Researcher: The target is a putative ester cyclase from a Chloroflexota bacterium. The site lies mostly along its strands, with neighbouring loop and helix residues, and the binder is a 64-residue minibinder with two helices.

Target sequence: MSEESKATLLRLFEDLLNGNNLAVLDEIVSPDFVNHSPSMGVTPDREGWRTSLGRILAALSDMHYEVYDLIGEGEMAALRFTSQATHVGELYGIAPSGRTVYWAGMFICRVVDGKMMERWEMRTDMTMLQQLRGGSS

Starting binder: MSDIEELARELKADDEEFDDAAAAFGDDDDNDDDDDELEEVGERIFNRMLRAFRALVRLYRRRR

How do they meet?

Modeller: Every structure and every verdict on binding here is computed, not measured. On the binder's first helix, Ile4, Leu7, Ala8 and Leu11 lie across a nonpolar stretch that includes target Ile71, Met76, Ile108 and Trp120. The second helix runs from binder Glu39, beside target Met126, across target Met122 and Met106, to binder Tyr60, which hydrogen-bonds to target Glu73.

Researcher: The first trial makes the mutation p.Phe53Gln in the binder's second helix. What happens?

Modeller: It is predicted to bind far worse than the starting design. The Phe53 ring rests against target Ala78, Leu79, Arg80 and Met106. Glutamine keeps only Arg80, and the binder shifts, losing the hydrogen bond from its Lys12 to the backbone of target His36. A polar amide is probably a poor substitute for a broad nonpolar ring here.

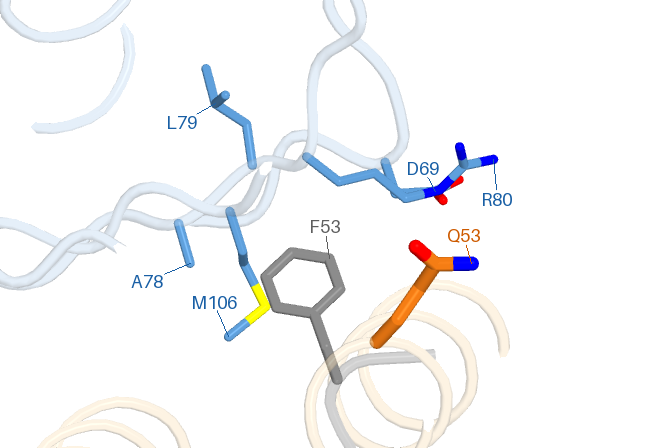
The p.Phe53Gln mutation, with the old side chain gray, the new one orange, and target Asp69, Ala78, Leu79, Arg80 and Met106 blue. Throughout, dashed lines are the polar contacts of just the one model drawn; the description keeps to bonds found in a majority of the models.

Researcher: What about p.Leu56Glu, a turn further along?

Modeller: The predicted effect is strongly negative. Binder Leu56 sits against target Ile71, whereas the glutamate variant cannot be placed reliably on the target. Putting a charge against that hydrocarbon side chain is a likely cost.

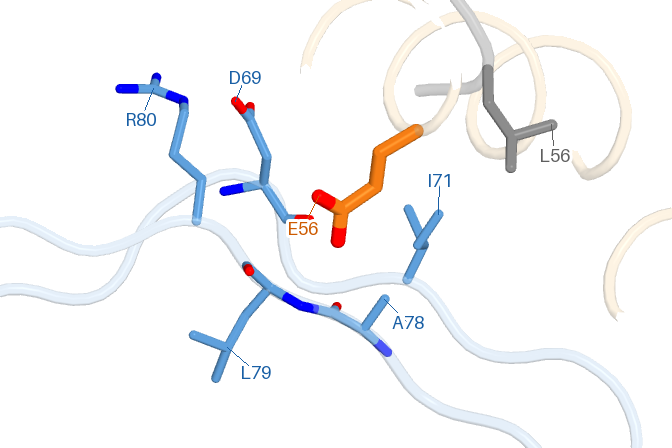
The p.Leu56Glu variant laid onto the earlier pose, near target Asp69, Ile71 and Ala78.

Researcher: And p.Phe53Lys together with p.Leu56Phe?

Modeller: That pair is predicted to be very damaging. The original residues cover the target from Ile71 to Met106, and the variant has no dependable pose. Lysine brings a charge and phenylalanine adds bulk, so either could be responsible.

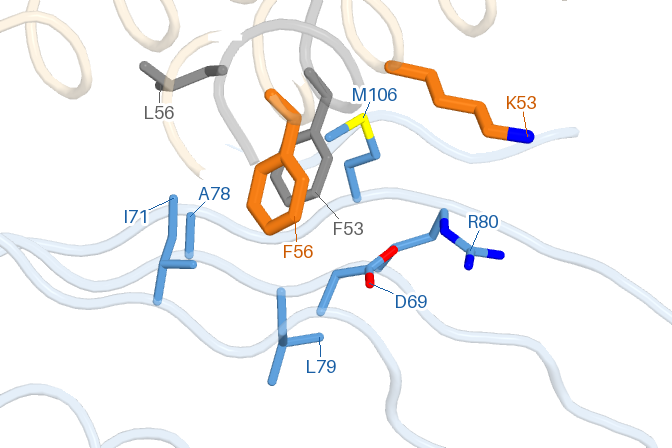
The p.Phe53Lys and p.Leu56Phe mutations beside target Ile71, Ala78, Arg80 and Met106.

Researcher: How do p.Glu5Ile and p.Leu50Ile fare, one in each helix?

Modeller: Together they are predicted to be harmful. Binder residue 5 still touches target Met76, and residue 50 still meets target Arg80 and Met106. Elsewhere, target Met106 loses binder Phe46 and gains binder Leu11, among other rearrangements. These contacts offer no clear explanation.

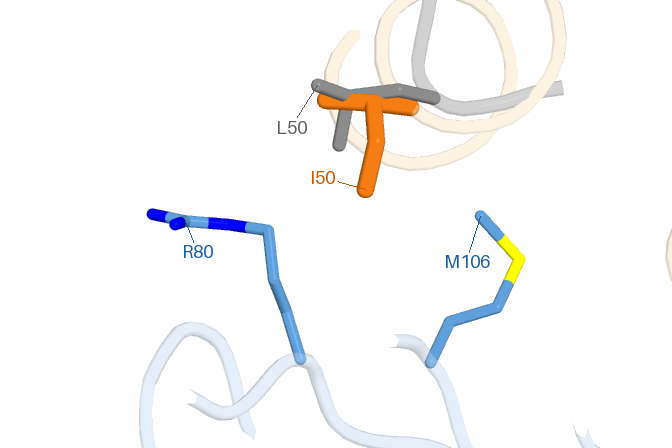
The p.Leu50Ile mutation with target Arg80 and Met106.

Researcher: What comes of p.Ala8Ser with p.Asp15Pro, both in the first helix?

Modeller: The variant is predicted to bind worse. Binder Ala8 nestles against target Ile108 and Trp120, while serine hydrogen-bonds to Trp120 in a different pose. Binder Asp15 grazes target Ser37, Glu121 and Met122, and proline makes no lasting contact. Proline may disturb the helix, or serine may suit the nonpolar patch poorly; the new hydrogen bond does not make up the difference.

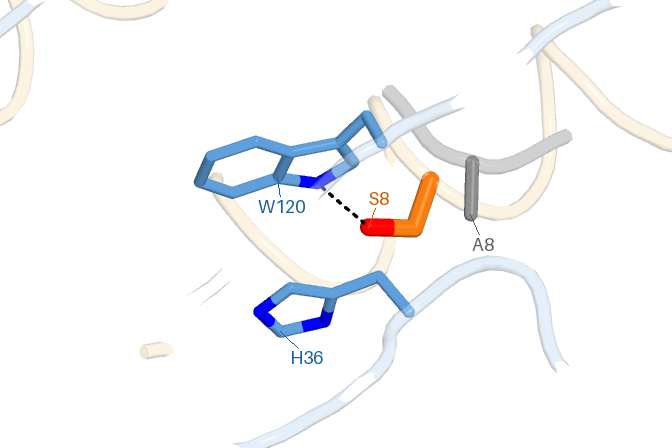
The p.Ala8Ser mutation near target His36 and Trp120, with the old binder laid onto the new pose.

Researcher: And p.Asp15Tyr with p.Leu56Phe?

Modeller: A large negative effect is predicted. The light contacts of binder Asp15, and the fit of Leu56 against target Ile71, give way to an uncertain placement. Both pairs containing p.Leu56Phe fare badly, which hints at crowding, but neither isolates it.

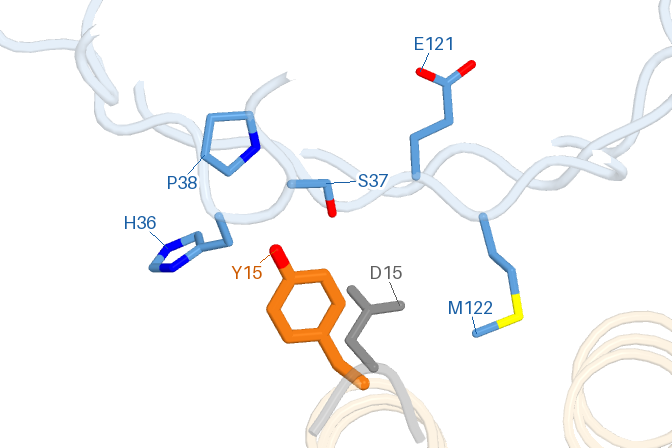
The p.Asp15Tyr mutation laid onto the earlier pose, near target Ser37, Glu121 and Met122.

Researcher: What does p.Phe46His do in the second helix?

Modeller: It is predicted to be very harmful. Binder Phe46 spans target Gly105, Met106, Met122, Arg123 and Thr124, and histidine holds none of them steadily. Binder Leu50 also loses its contacts, and Tyr60 its hydrogen bond. Aromatic character alone seems insufficient when the ring is smaller and more polar.

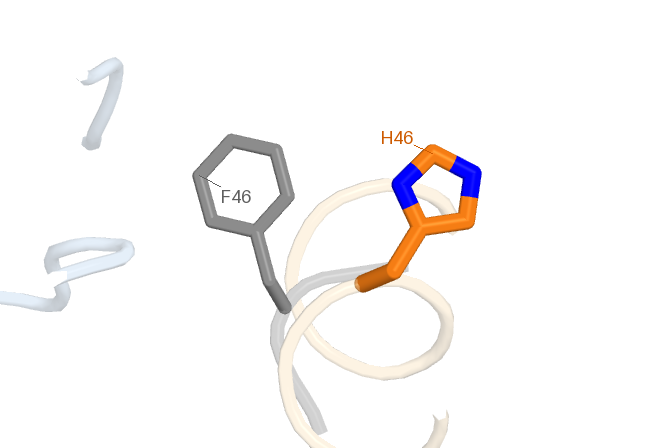
The p.Phe46His mutation, with the old binder laid onto the new pose and no target residue close enough to draw.

Researcher: Next are p.Glu39Arg and p.Arg61Tyr, toward opposite ends of that helix.

Modeller: This design is predicted to bind much worse. Originally binder Glu39 lies against target Met126, and Arg61 just reaches target Asp69. With one charge reversed and another removed, no reliable pose emerges, so the contacts cannot say which matters.

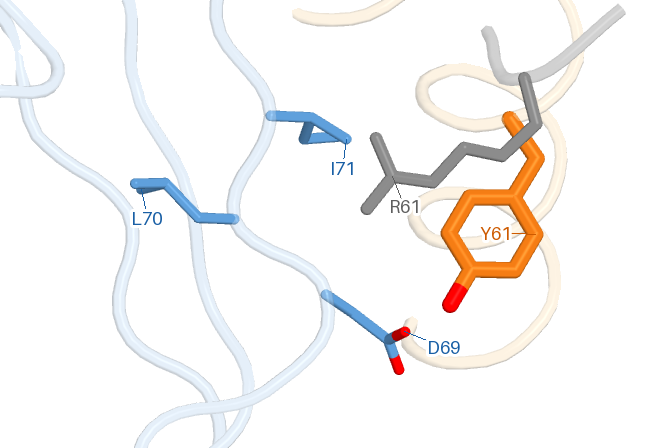
The p.Arg61Tyr mutation laid onto the earlier pose, beside target Asp69, Leu70 and Ile71.

Researcher: What about p.Phe18Val in the first helix, with p.Phe53Tyr?

Modeller: They are predicted to be highly damaging. Binder Phe18 only brushes target Met126, while Phe53 is well seated around target Ala78. The variant's placement is uncertain. Tyrosine's extra hydroxyl may be hard to accommodate, although valine, which favors helices less, could contribute.

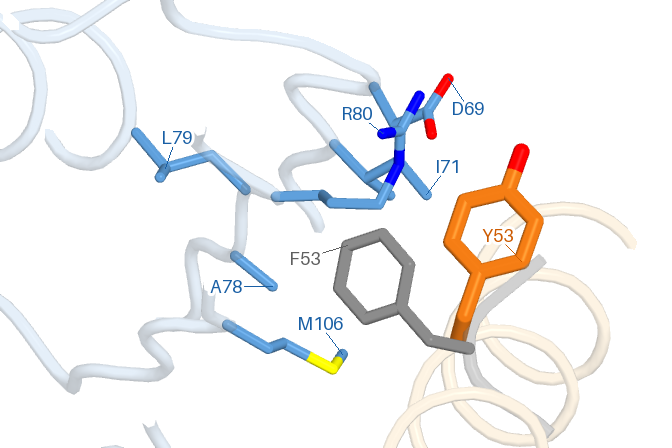
The p.Phe53Tyr mutation among target Ala78, Leu79, Arg80 and Met106.

Researcher: And p.Phe46Ala by itself?

Modeller: The predicted effect is negative, so the starting design remains the best design so far. Of the ring's target partners, alanine retains only Met122, which also loses contact with binder Ile45. The setback is smaller than with histidine, suggesting that leaving this spot underfilled costs less than offering it a polar group.

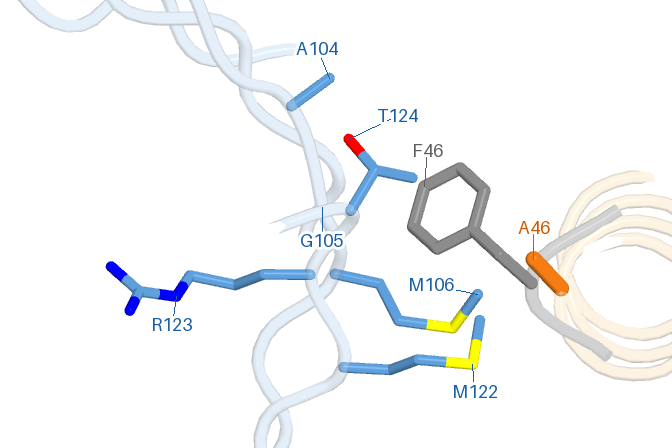
The p.Phe46Ala mutation with target Gly105, Met106, Met122, Arg123 and Thr124.

Researcher: How does p.Glu39Met with p.Arg64Gln compare?

Modeller: It is predicted to bind better and becomes the best design so far, with both mutations carried forward. Where binder Glu39 meets only target Met126, methionine also reaches Thr127 and Gln130. A flexible nonpolar chain plausibly suits this helical part of the target. Residue 64, at the binder's tail, has no stable contact either way. That points toward Met39, though the two mutations are not separated.

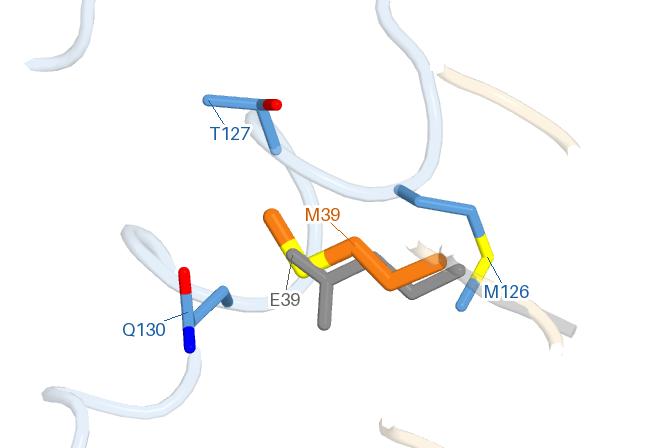
The p.Glu39Met mutation beside target Met126, Thr127 and Gln130.

Researcher: On that design, what does p.Phe46Glu do?

Modeller: It is predicted to be severely damaging. Glutamate keeps target Met122 and Thr124 but gives up Ala104, Gly105, Met106 and Arg123. A salt bridge from binder Arg54 to target Asp69 also goes. Taken with histidine and alanine, this suggests that the position needs both size and nonpolar character.

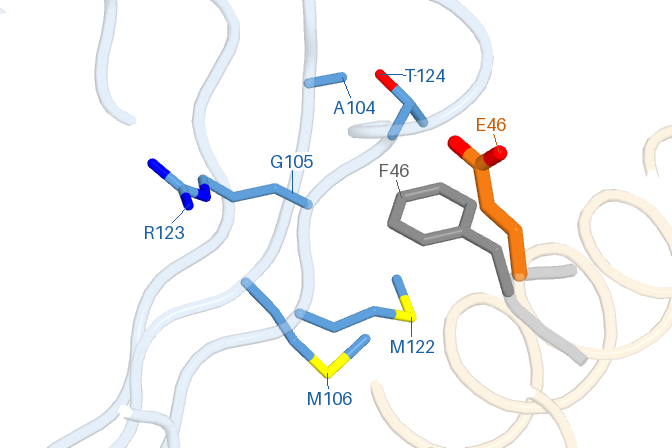
The p.Phe46Glu mutation with target Ala104, Gly105, Met106, Met122, Arg123 and Thr124.

Researcher: What about reversing a charge in the first helix with p.Lys12Glu?

Modeller: That is predicted to be harmless, with no real gain, and it is not kept. Lysine's hydrogen bond to the backbone of target His36 is exchanged for a hydrogen bond and close contact with target Trp120. Binder Arg54 loses its salt bridge, and the gains and losses may roughly cancel.

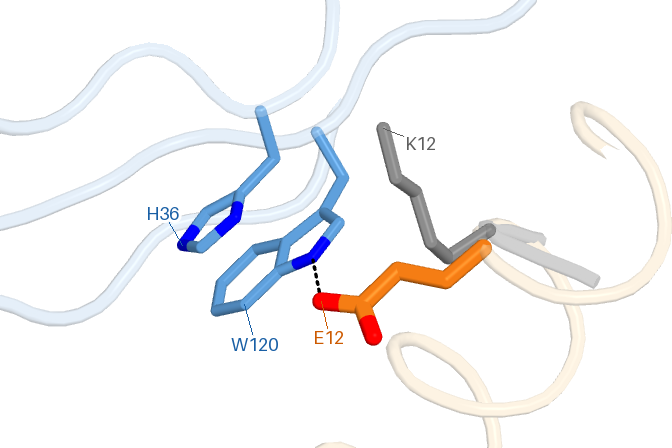
The p.Lys12Glu mutation near target His36 and Trp120.

Researcher: And p.Ser2Thr, in the binder's opening loop?

Modeller: The predicted effect is neutral, so serine stays. Both side chains lean on target Glu73, and the added methyl group finds no new partner.

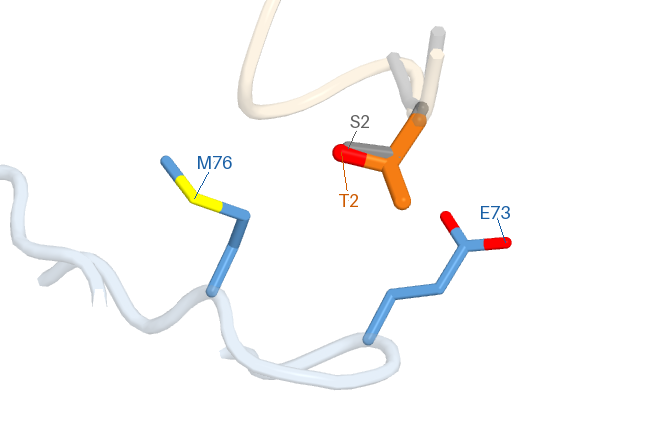
The p.Ser2Thr mutation with target Glu73 and Met76.

Researcher: How does p.Lys12Ile fare?

Modeller: It is predicted to be tolerated, leaving the best design so far unchanged. Isoleucine cannot make lysine's hydrogen bond to target His36, but it settles against target Trp120, and binder Asp14 gains contact with target Met122. Both replacements at position 12 suggest that this hydrogen bond is replaceable.

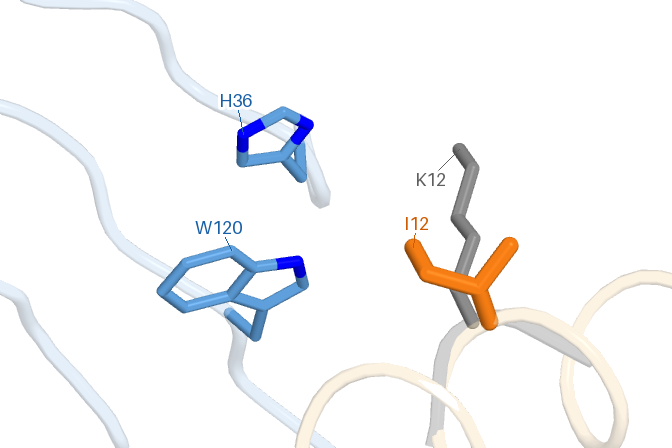
The p.Lys12Ile mutation near target His36 and Trp120.

Researcher: What happens when p.Phe53Tyr comes with p.Val57Leu, a turn away?

Modeller: Binding is predicted to be far worse. Tyrosine retains only target Arg80, and Leu57 scarcely reaches target Asp69, where valine meets both Asp69 and Ile71. The binder shifts, and its Met39 leaves target Met126. Both replacements are larger and may push the helix out of its seat, but their shares are unknown.

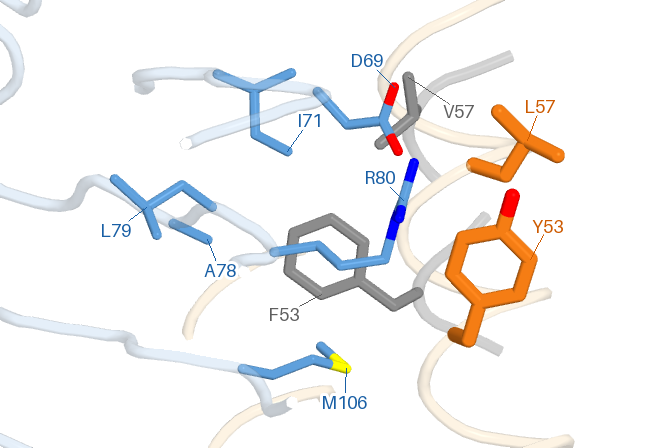
The p.Phe53Tyr and p.Val57Leu mutations with target Asp69, Ile71, Arg80 and Met106.

Researcher: And p.Ala8Pro with p.Leu56Ala?

Modeller: The predicted effect is strongly negative. Binder Ala8 normally fits against target Ile108 and Trp120, and Leu56 against target Ile71; this variant has no trustworthy pose. Proline could distort the first helix, while alanine could leave too little side chain to cover Ile71.

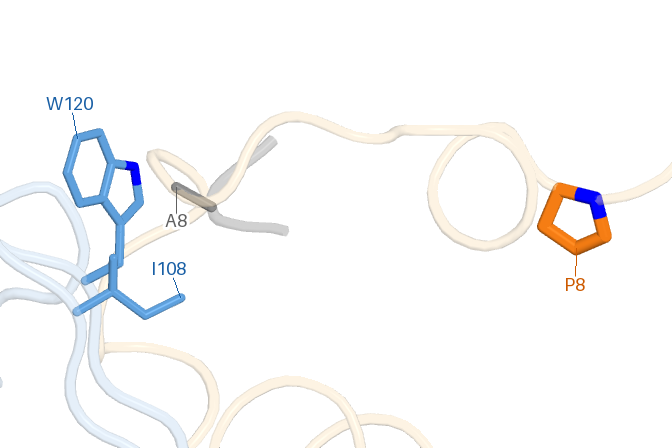
The p.Ala8Pro mutation laid onto the earlier pose, beside target Ile108 and Trp120.

Researcher: What does p.Asp14Leu do in the first helix?

Modeller: It is predicted to be helpful and is carried into the best design so far. Aspartate and leucine both only skim target Met122, so the contacts do not explain the gain. Leucine may stabilize the helix, or make a better neighbour for methionine than a charged group does.

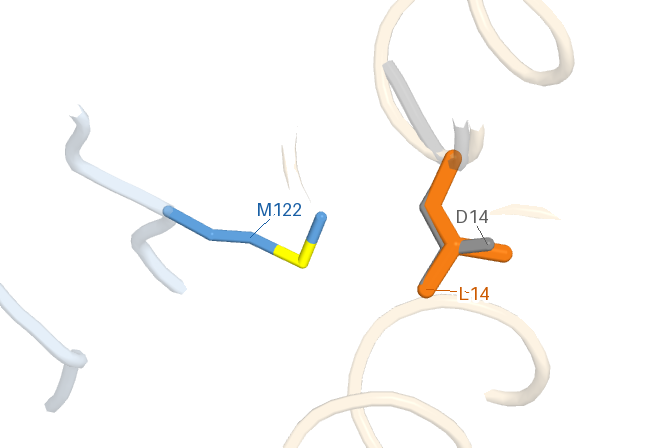
The p.Asp14Leu mutation beside target Met122.

Researcher: And p.Ser2Thr again, now with p.Asp27Ala in the first helix?

Modeller: The pair is predicted to bind about equally well and is not kept. Binder residue 2 stays against target Glu73, and residue 27 has no consistent target partner in either form. Binder Leu38 loses contact with target Met126 at no evident net cost.

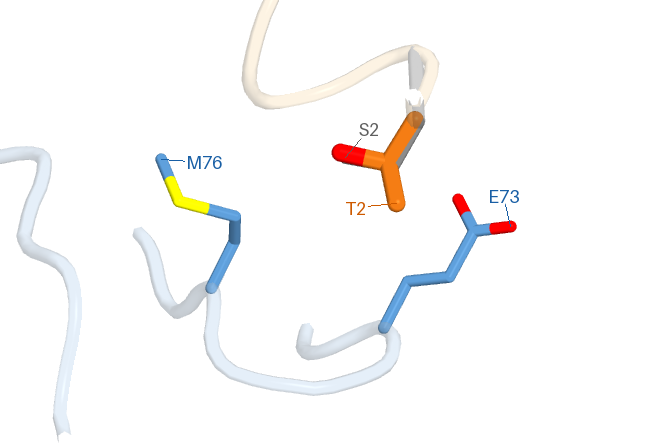
The p.Ser2Thr mutation beside target Glu73 and Met76.

Researcher: Which design is best overall?

Modeller: The one carrying p.Asp14Leu, p.Glu39Met and p.Arg64Gln. It is predicted to bind far better than the start, with a confidently modelled interface.

Its sequence is: MSDIEELARELKALDEEFDDAAAAFGDDDDNDDDDDELMEVGERIFNRMLRAFRALVRLYRRRQ

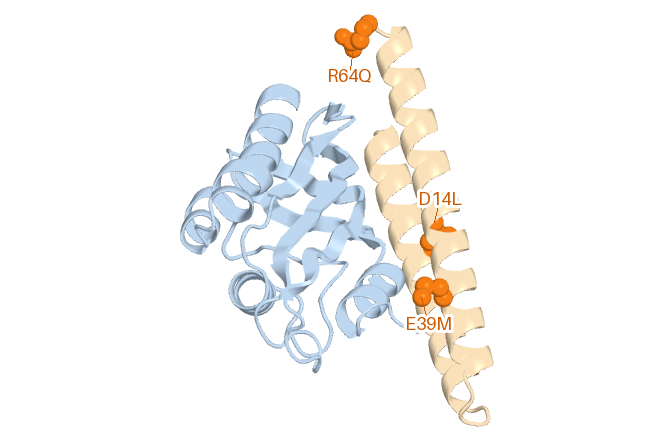
The whole final complex, with the target pale blue, the binder pale orange and the side chains that differ from the start as orange spheres.

Researcher: So what does this target want from a binder?

Modeller: The predictions favor a closely fitted nonpolar face across the target's strands. Binder Phe46 belongs by target Met106 and Met122, Phe53 by target Ala78 and Arg80, and Leu56 against target Ile71. On the first helix, Ile4, Leu7, a small Ala8 and Leu11 extend that face, though their case rests mostly on contacts.

At the edges, the predictions favor leucine at binder position 14 and probably methionine at 39, facing target Met126, Thr127 and Gln130. Polar contacts border the final interface: binder Arg54 and Arg61 pair with target Asp69, binder Glu5 with target Arg110, and binder Tyr60 with target Glu73. Binder positions 2 and 12 allow some variety.

They disfavor polar or charged replacements at binder positions 46, 53 and 56, and shrinking Phe46. Extra bulk at 53, 56 or 57 and proline within the first helix also look best avoided, although that evidence comes only from paired mutations.